# A minibinder against a GIY-YIG nuclease family protein

The target was a GIY-YIG nuclease family protein from Gammaproteobacteria, possibly a single domain of it.

Target sequence: MTRRKANQYFHVYILVSQSAESVVKVGKANNLSRTRSLARMGYAGRHDWSHIASFPMNSNHEALALESLVIAKLSNQGYKLPRMSWTNLINGKPSYADECFSCSAEHAITVANEMASLIEQHI

Starting minibinder: MSEKKIYKREIKEVDVYDKNGNFLKRVRAEIDVISTSEEIANELFDAIIKLASIVGEPVRFEVTLSDDGDIDIRRLK

Backbone model:
């Protein structure tokens, strides 16, 4: 039973904001502190980001591939939200959000599982 | 309804790294994308470049976005 190891810090994550319109964010990071930072910053004008799912990958390149495939599929399904401008409440600077989707968190998780399987088939 | 598909082909030099992040070599990847928009095609290219880096040898990939919205990846010989 060989396996290995421990590149457990390469994750694709799914966050959800449950304001009046549910919004999903897909991203890559290693920890829950990113979720709390995004909520404190007011990412995309929202303060209620919750970490819903994490997809650990064996390498940075696998995590980036998974992120890109999920974004591509959700975008093709018509869920990608337009680029949003927002003000970072921690530093007061304007910023943009490009990785937000109007689908449910459950759908985003389904797509992420599908794309992870697709990656596995080709490596 | 007939799909307005975009066909794009790129040939990329792709860096290959080991699991510790050390550079190993550079390989040629030929990538054909059939997609519904430029933006989606760019995301598919980014994904496949990363897959090519993992494969670690010269590759040709064809990536098709089907009418049903499925992503099909085919590694050609």
């Amino acid at each position: 039973m060989t396996r290995r190891k421990a590149n457990q810090y390469f994750h694709v994550y799914i966050l959800v904001s449950q304001s009046a319109e549910s919004v999903v964010k897909v991203g890559k990071a290693n920890n829950l502190s990113r979720t709390r930072s995004l909520a404190r910053m007011g990412y995309a004008g929202r303060h209620d980001w919750s970490h819903i799912a994490s997809f650990p990958m064996n390498s940075n390149h696998e995590a980036l591939a998974l992120e890109s495939l999920v974004i591509a599929k959700l975008s093709n399904q018509g869920y990608k939200l337009p680029r949003m401008s927002w003000t970072n409440l921690i530093n007061g600077k304007p910023s943009y959000a490009d990785e937000c989707f109007s689908c449910s968190a459950e759908h985003a998780i389904t797509v992420a599982n599908e794309m992870a399987s697709l990656i596995e088939q080709h490596i | 309804m007939s799909e307005k598909k975009i066909y794009k082909r790129e040939i990329k030099e792709v860096d290959v790294y080991d699991k510790n992040g050390n550079f190993l070599k550079r390989v040629r990847a030929e990538i054909d994308v059939i997609s519904t928009s430029e933006e989606i095609a760019n995301e598919l290219f980014d994904a496949i470049i990363k897959l090519a880096s993992i494969v670690g040898e010269p590759v040709r990939f064809e990536v098709t976005l089907s009418d049903d919205g499925d992503i099909d990846i085919r590694r050609l010989k």

All structures and effects on binding described here were predicted by computer, not measured in a laboratory.

## The binder's first helix

The first round combined the replacements E43K and K50H, for a large predicted gain over the starting design. Like the lysine before it, binder H50 lay against target H61, L64 and A65, but it added a hydrogen bond to H61. Binder K43 kept the glutamate's contacts with target I71 and A72, while binder Y17 lost touch with H61. The new hydrogen bond was a plausible cause, although neither replacement was tested alone. Both entered the baseline, the best design so far.

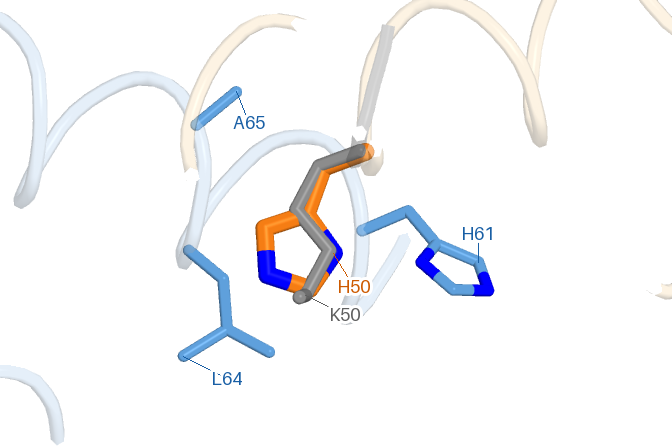
K50H beside target H61, L64 and A65, with the old side chain in gray, the new one in orange and target residues in blue. Dashes in these pictures mark polar contacts in a single prediction; the description keeps to bonds found in a majority of the models.

With A47V and L51Y in round 2, computed binding went down sharply. In the baseline, binder A47 had rested on target A65 and L69, and binder L51 on A65 and I119. The variant could not be placed reliably on the target. Both side chains had grown, so crowding of this nonpolar patch was a reasonable guess.

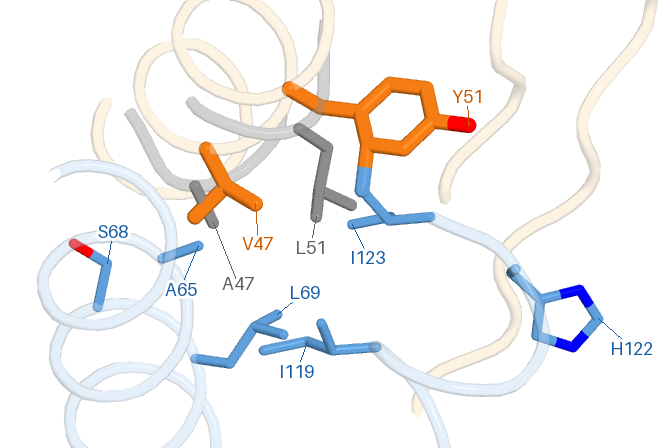
A47V and L51Y among target A65, L69, I119 and their neighbors.

Round 3, L51N with I54T, was expected to hurt greatly. Binder I54 had touched target H61, E62 and I123, extending the hydrophobic surface formed by L51. No dependable complex emerged with the smaller, polar pair, which probably covered the target less well and would have been costly to strip of water.

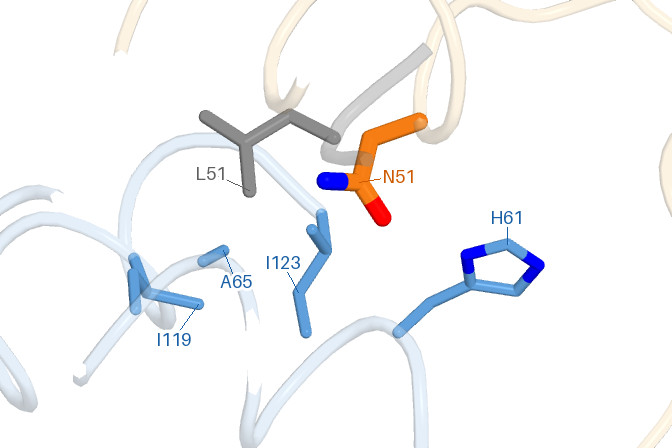
L51N near target H61, A65, I119 and I123, with the variant laid onto the earlier design's pose.

Pairing L51Y with I54N in round 4 brought a large predicted loss. The binding geometry was again uncertain, so no new contacts could be read. Here too, the aliphatic side chains facing target I119 and I123 had given way to ones bearing polar groups, though the share of each replacement was unknown.

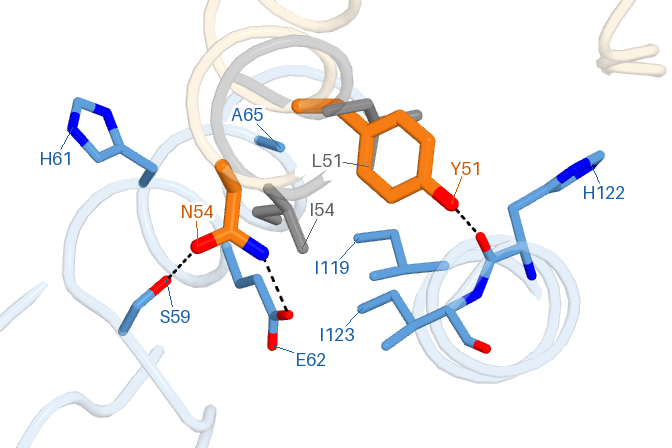
I54N and L51Y near target H61, E62, A65, I119 and I123.

## Around the helix and its neighboring loops

Round 5 introduced K19L, E39A and A47S, and computed binding went down. Binder L19 made firmer contact with target R4, and S47 added target S68 to its neighbors A65 and L69. However, A39 could not form the salt bridge with target K80, and binder L51 came away from A65 and I119. These losses may have outweighed the additions.

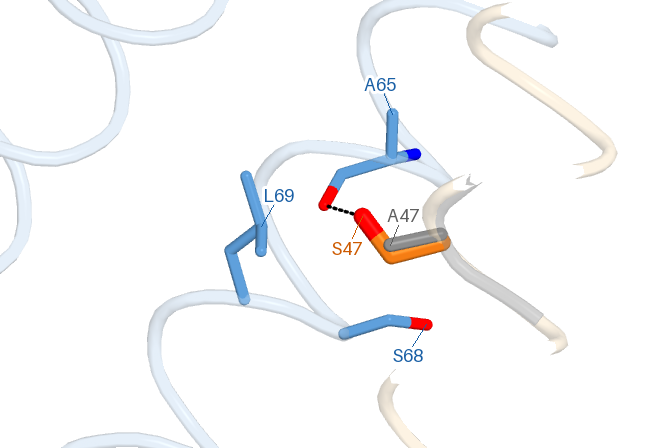
A47S beside target A65, S68 and L69.

K19R and V55I, in round 6, were expected to help, and both joined the baseline. The contacts did not explain why. Binder K19 had grazed target R4, whereas R19 had no lasting partner. Binder I55 only brushed target H122, as the valine had, and binder L51 lost its contact with A65.

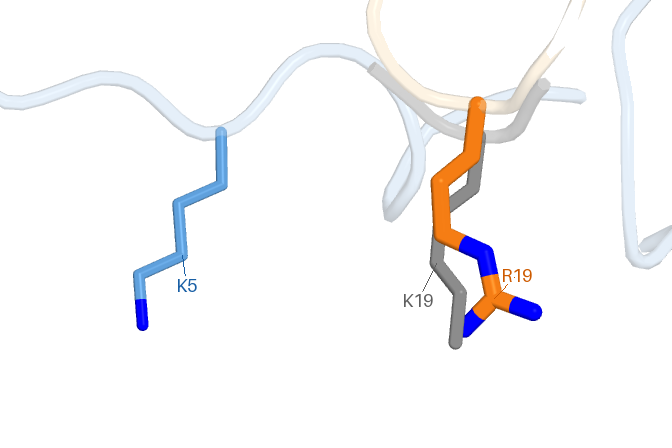
K19R with target K5.

Computed binding went up in round 7 with S53A, D70S and K77Q. Binder A53 stayed against target H61, and position 77 remained clear of the target. D70S gave up a salt bridge to target K73, but the backbone of neighboring binder G69 gained a hydrogen bond to that lysine. The strand may have settled more comfortably, and alanine generally suits a helix better than serine. All three replacements were carried forward, their separate effects unresolved.

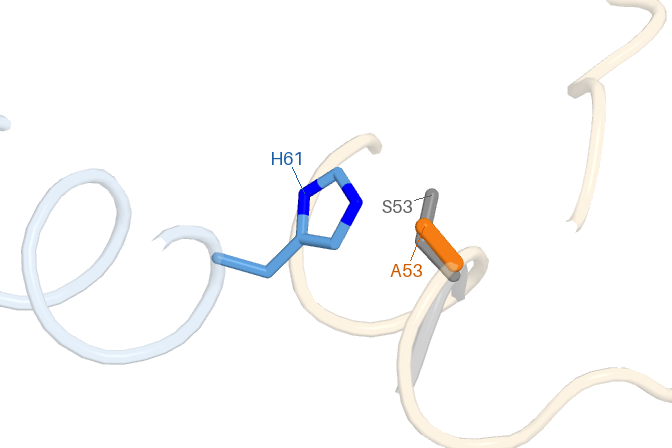
S53A beside target H61.

## The strand beside the helix

Round 8 tried N20M, E39Q and I71W, with a predicted loss. Binder I71 had lain on target K73 and L118; the tryptophan instead spread over L69, A72, K73 and M115. Binder G69 and R75 found new hydrogen bonds and L51 regained A65, but binder T36 lost its bond to target N76, and binder I73 lost both its packing and its backbone bond to target H122. The bulky ring may have shifted the strand. Q39 also forfeited the K80 salt bridge, while position 20 stayed out of contact.

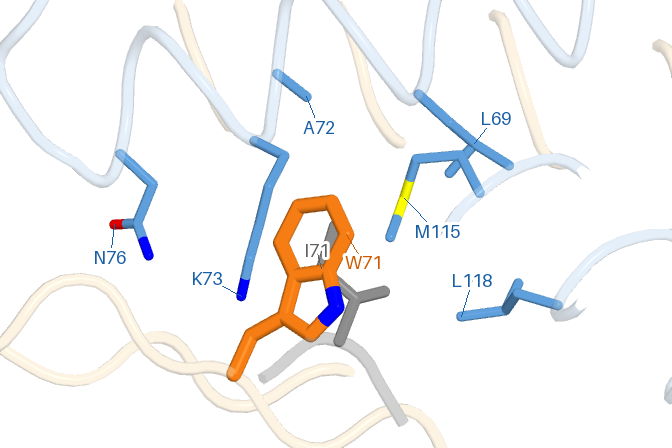
I71W among target L69, A72, K73, M115 and L118.

The round 9 set, N20W, A53Q and G69E, was expected to hurt. Binder Q53 added a hydrogen bond to target H61, and W20 found no steady partner. E69 merely skimmed target K73 and N76, without the backbone bond that glycine had made to K73. Glycine's conformational freedom may have been what allowed that bond.

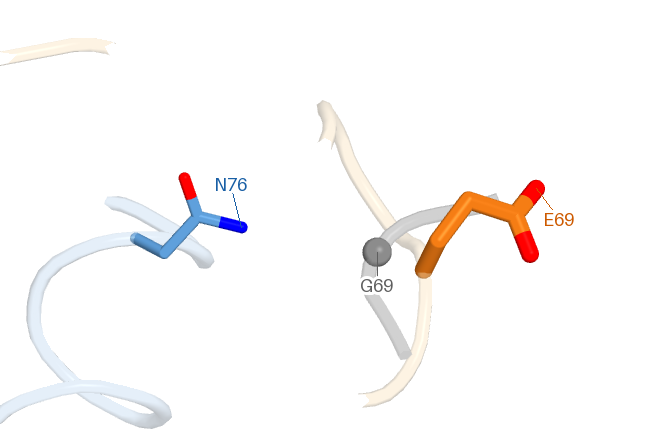
G69E near target N76.

## Along the target's helices

E39W and L51I left computed binding essentially unchanged in round 10, and the baseline stayed as it was. Binder W39 traded the salt bridge for packing across target I71, S75 and K80. Binder I51 touched target I123 in place of I119, and binder A47 regained A65. Both replacements appeared tolerable, although a gain from one could have masked a loss from the other.

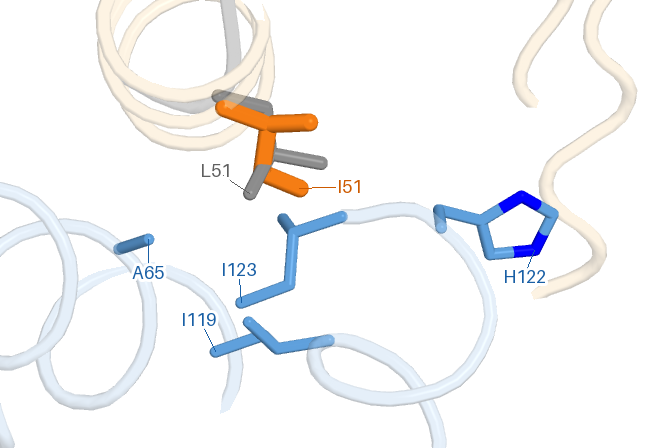
L51I near target A65, I119, H122 and I123.

A large predicted loss followed I40A, I55E and I73F in round 11. Binder I40 had spanned target A72, S75 and N76, but alanine reached only N76. Binder F73 kept target L118 while losing H122, backbone bond included, and binder I71 left target K73. E55 placed a charge at the fringe of nonpolar target I123. Although binder L51 recovered A65, the interface had thinned at both ends, which probably accounted for the result.

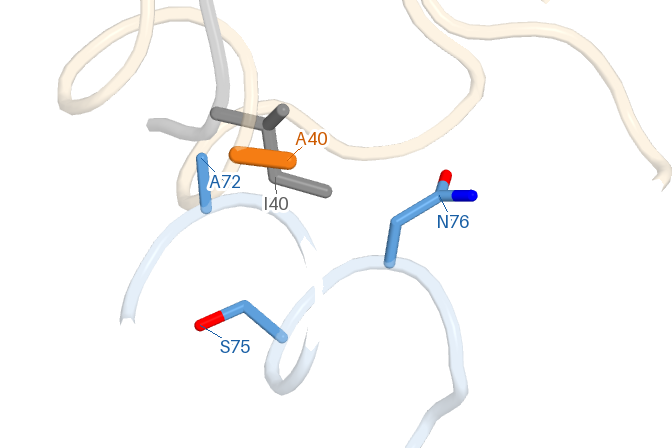
I40A beside target A72, S75 and N76.

In round 12, T36I and D46E sent computed binding steeply down. Binder T36 had hydrogen-bonded to target N76, which isoleucine, lacking a hydroxyl, hardly touched. Binder I40 also slipped off target A72. Position 46 only grazed target S68 before and after, making the lost hydrogen bond the likelier cause.

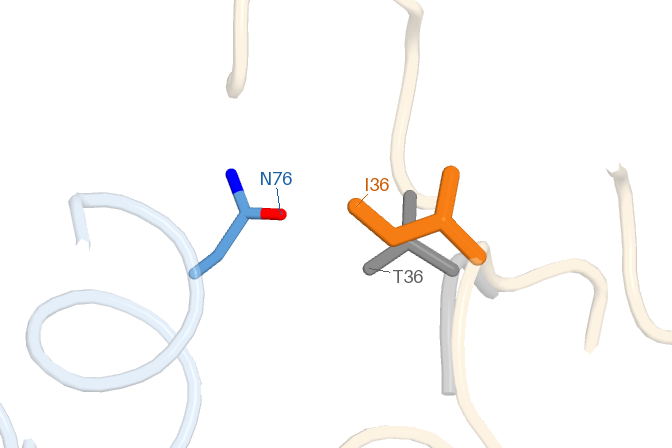
T36I beside target N76.

Round 13 combined K43N, A47Q and I73V and was expected to hurt badly. In the baseline, binder K43 had covered target I71 and A72, binder A47 had met L69, and binder I73 had held L118 and H122. The variant had no trustworthy placement. Shortening two side chains while putting a long polar one at position 47 may have spoiled the fit.

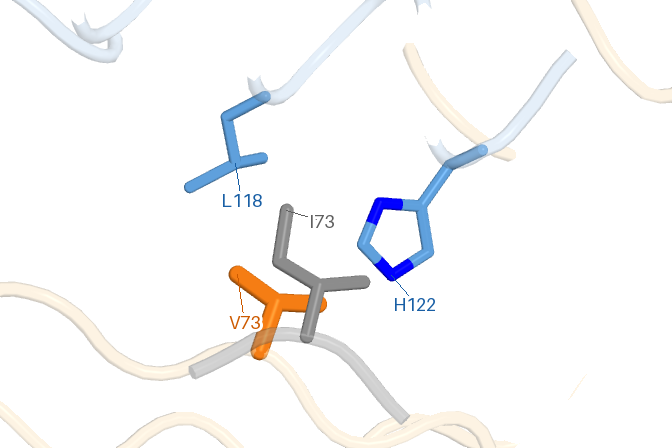
I73V near target L118 and H122.

## Packing across helix and strands

L65H and I71Q gave a predicted loss in round 14. Binder H65 kept the leucine's contact with target N76, hydrogen-bonded to it and reached A72. Binder Q71 bonded to the target backbone at L69 and K73 but no longer touched L118. Binder G69 and I73 lost their backbone bonds, and binder K43 left A72, while binder L51, I55 and R75 gained contacts. The new interactions apparently did not repay the disturbance of the strand.

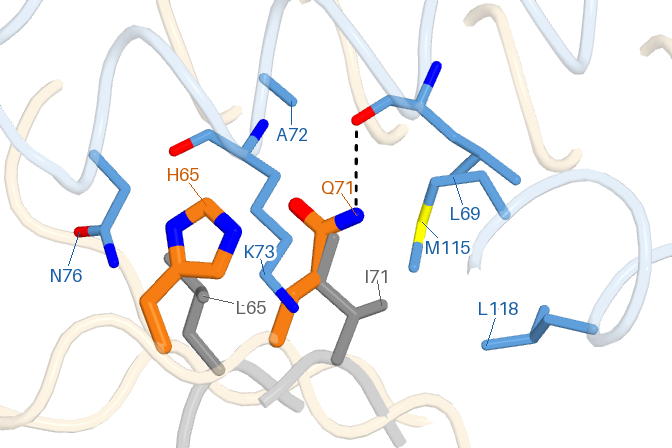
I71Q and L65H among target L69, A72, K73, N76 and L118.

Computed binding went down with I40M and K43L in round 15. Binder M40 kept target A72 and S75 but missed N76, which gained a backbone bond from binder S66. Binder L43 added target S68 to the lysine's contacts, while binder L44 lost A72. The reshaped side chains may have fitted less snugly around that small alanine.

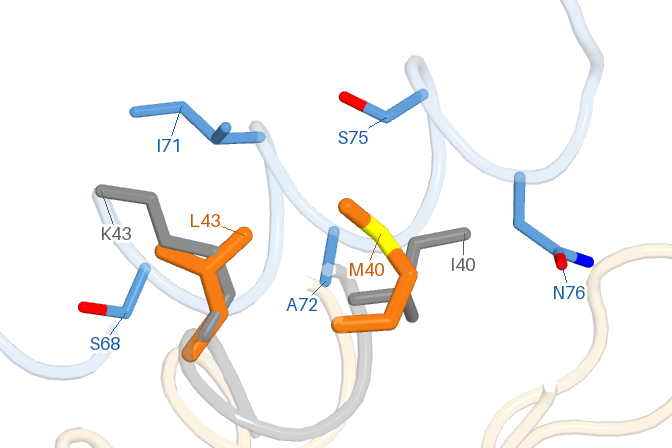
I40M and K43L facing target S68, I71, A72, S75 and N76.

Round 16, E39L with I73G, was expected to hurt. Binder L39 still touched target K80 but could not pair with its charge. Binder G73 preserved the backbone bond to target H122 yet had no side chain to cover L118 and H122, suggesting that this packing mattered in its own right. Binder I40 also lost A72, although binder L51 and I55 picked up A65 and I123, respectively.

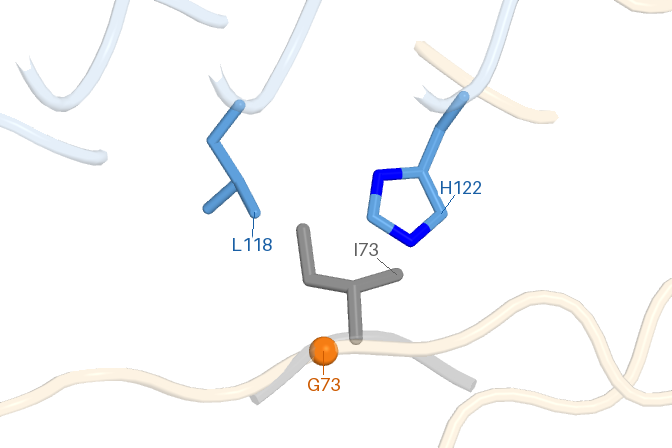
I73G beside target L118 and H122.

## What this target wants from a binder

The best design was the baseline from round 7, carrying K19R, E43K, K50H, S53A, V55I, D70S and K77Q. It had a confidently modelled interface and a large predicted gain over the start.

Final sequence: MSEKKIYKREIKEVDVYDRNGNFLKRVRAEIDVISTSEEIANKLFDAIIHLAAIIGEPVRFEVTLSDDGSIDIRRLQ

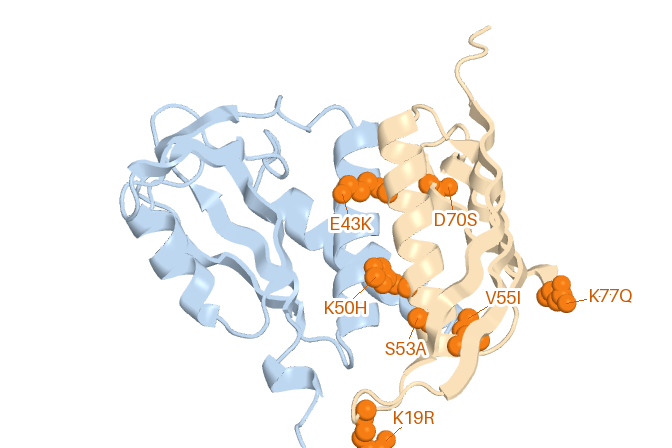
The whole final complex, with the target in pale blue, the binder in pale orange and side chains that differ from the start as orange spheres.

Because replacements always came in groups, the preferences at single positions remained inferences. The predictions favored a helix with a largely aliphatic face: binder I40 and L44 over target A72, a small A47 against L69, leucine or possibly isoleucine at 51 near I119 and I123, and I54 against H61, E62 and I123. Beside it, they favored isoleucines at binder positions 71 and 73, covering target L118 and H122.

The favored polar contacts bordered this core: binder H50 to target H61, binder T36 to N76, and the backbones of binder G69 and I73 to K73 and H122. Binder K43 suited the surface at target I71 and A72. Binder E39 paired with target K80, though a variant with tryptophan there held level.

The predictions argued against enlarging binder position 47, putting polar groups at 51, 54 or 71, trimming 40 or 73, and placing aromatic rings at 71 or 73. Added contacts offered no assurance of better computed binding when they came at the expense of the existing packing and hydrogen bonds.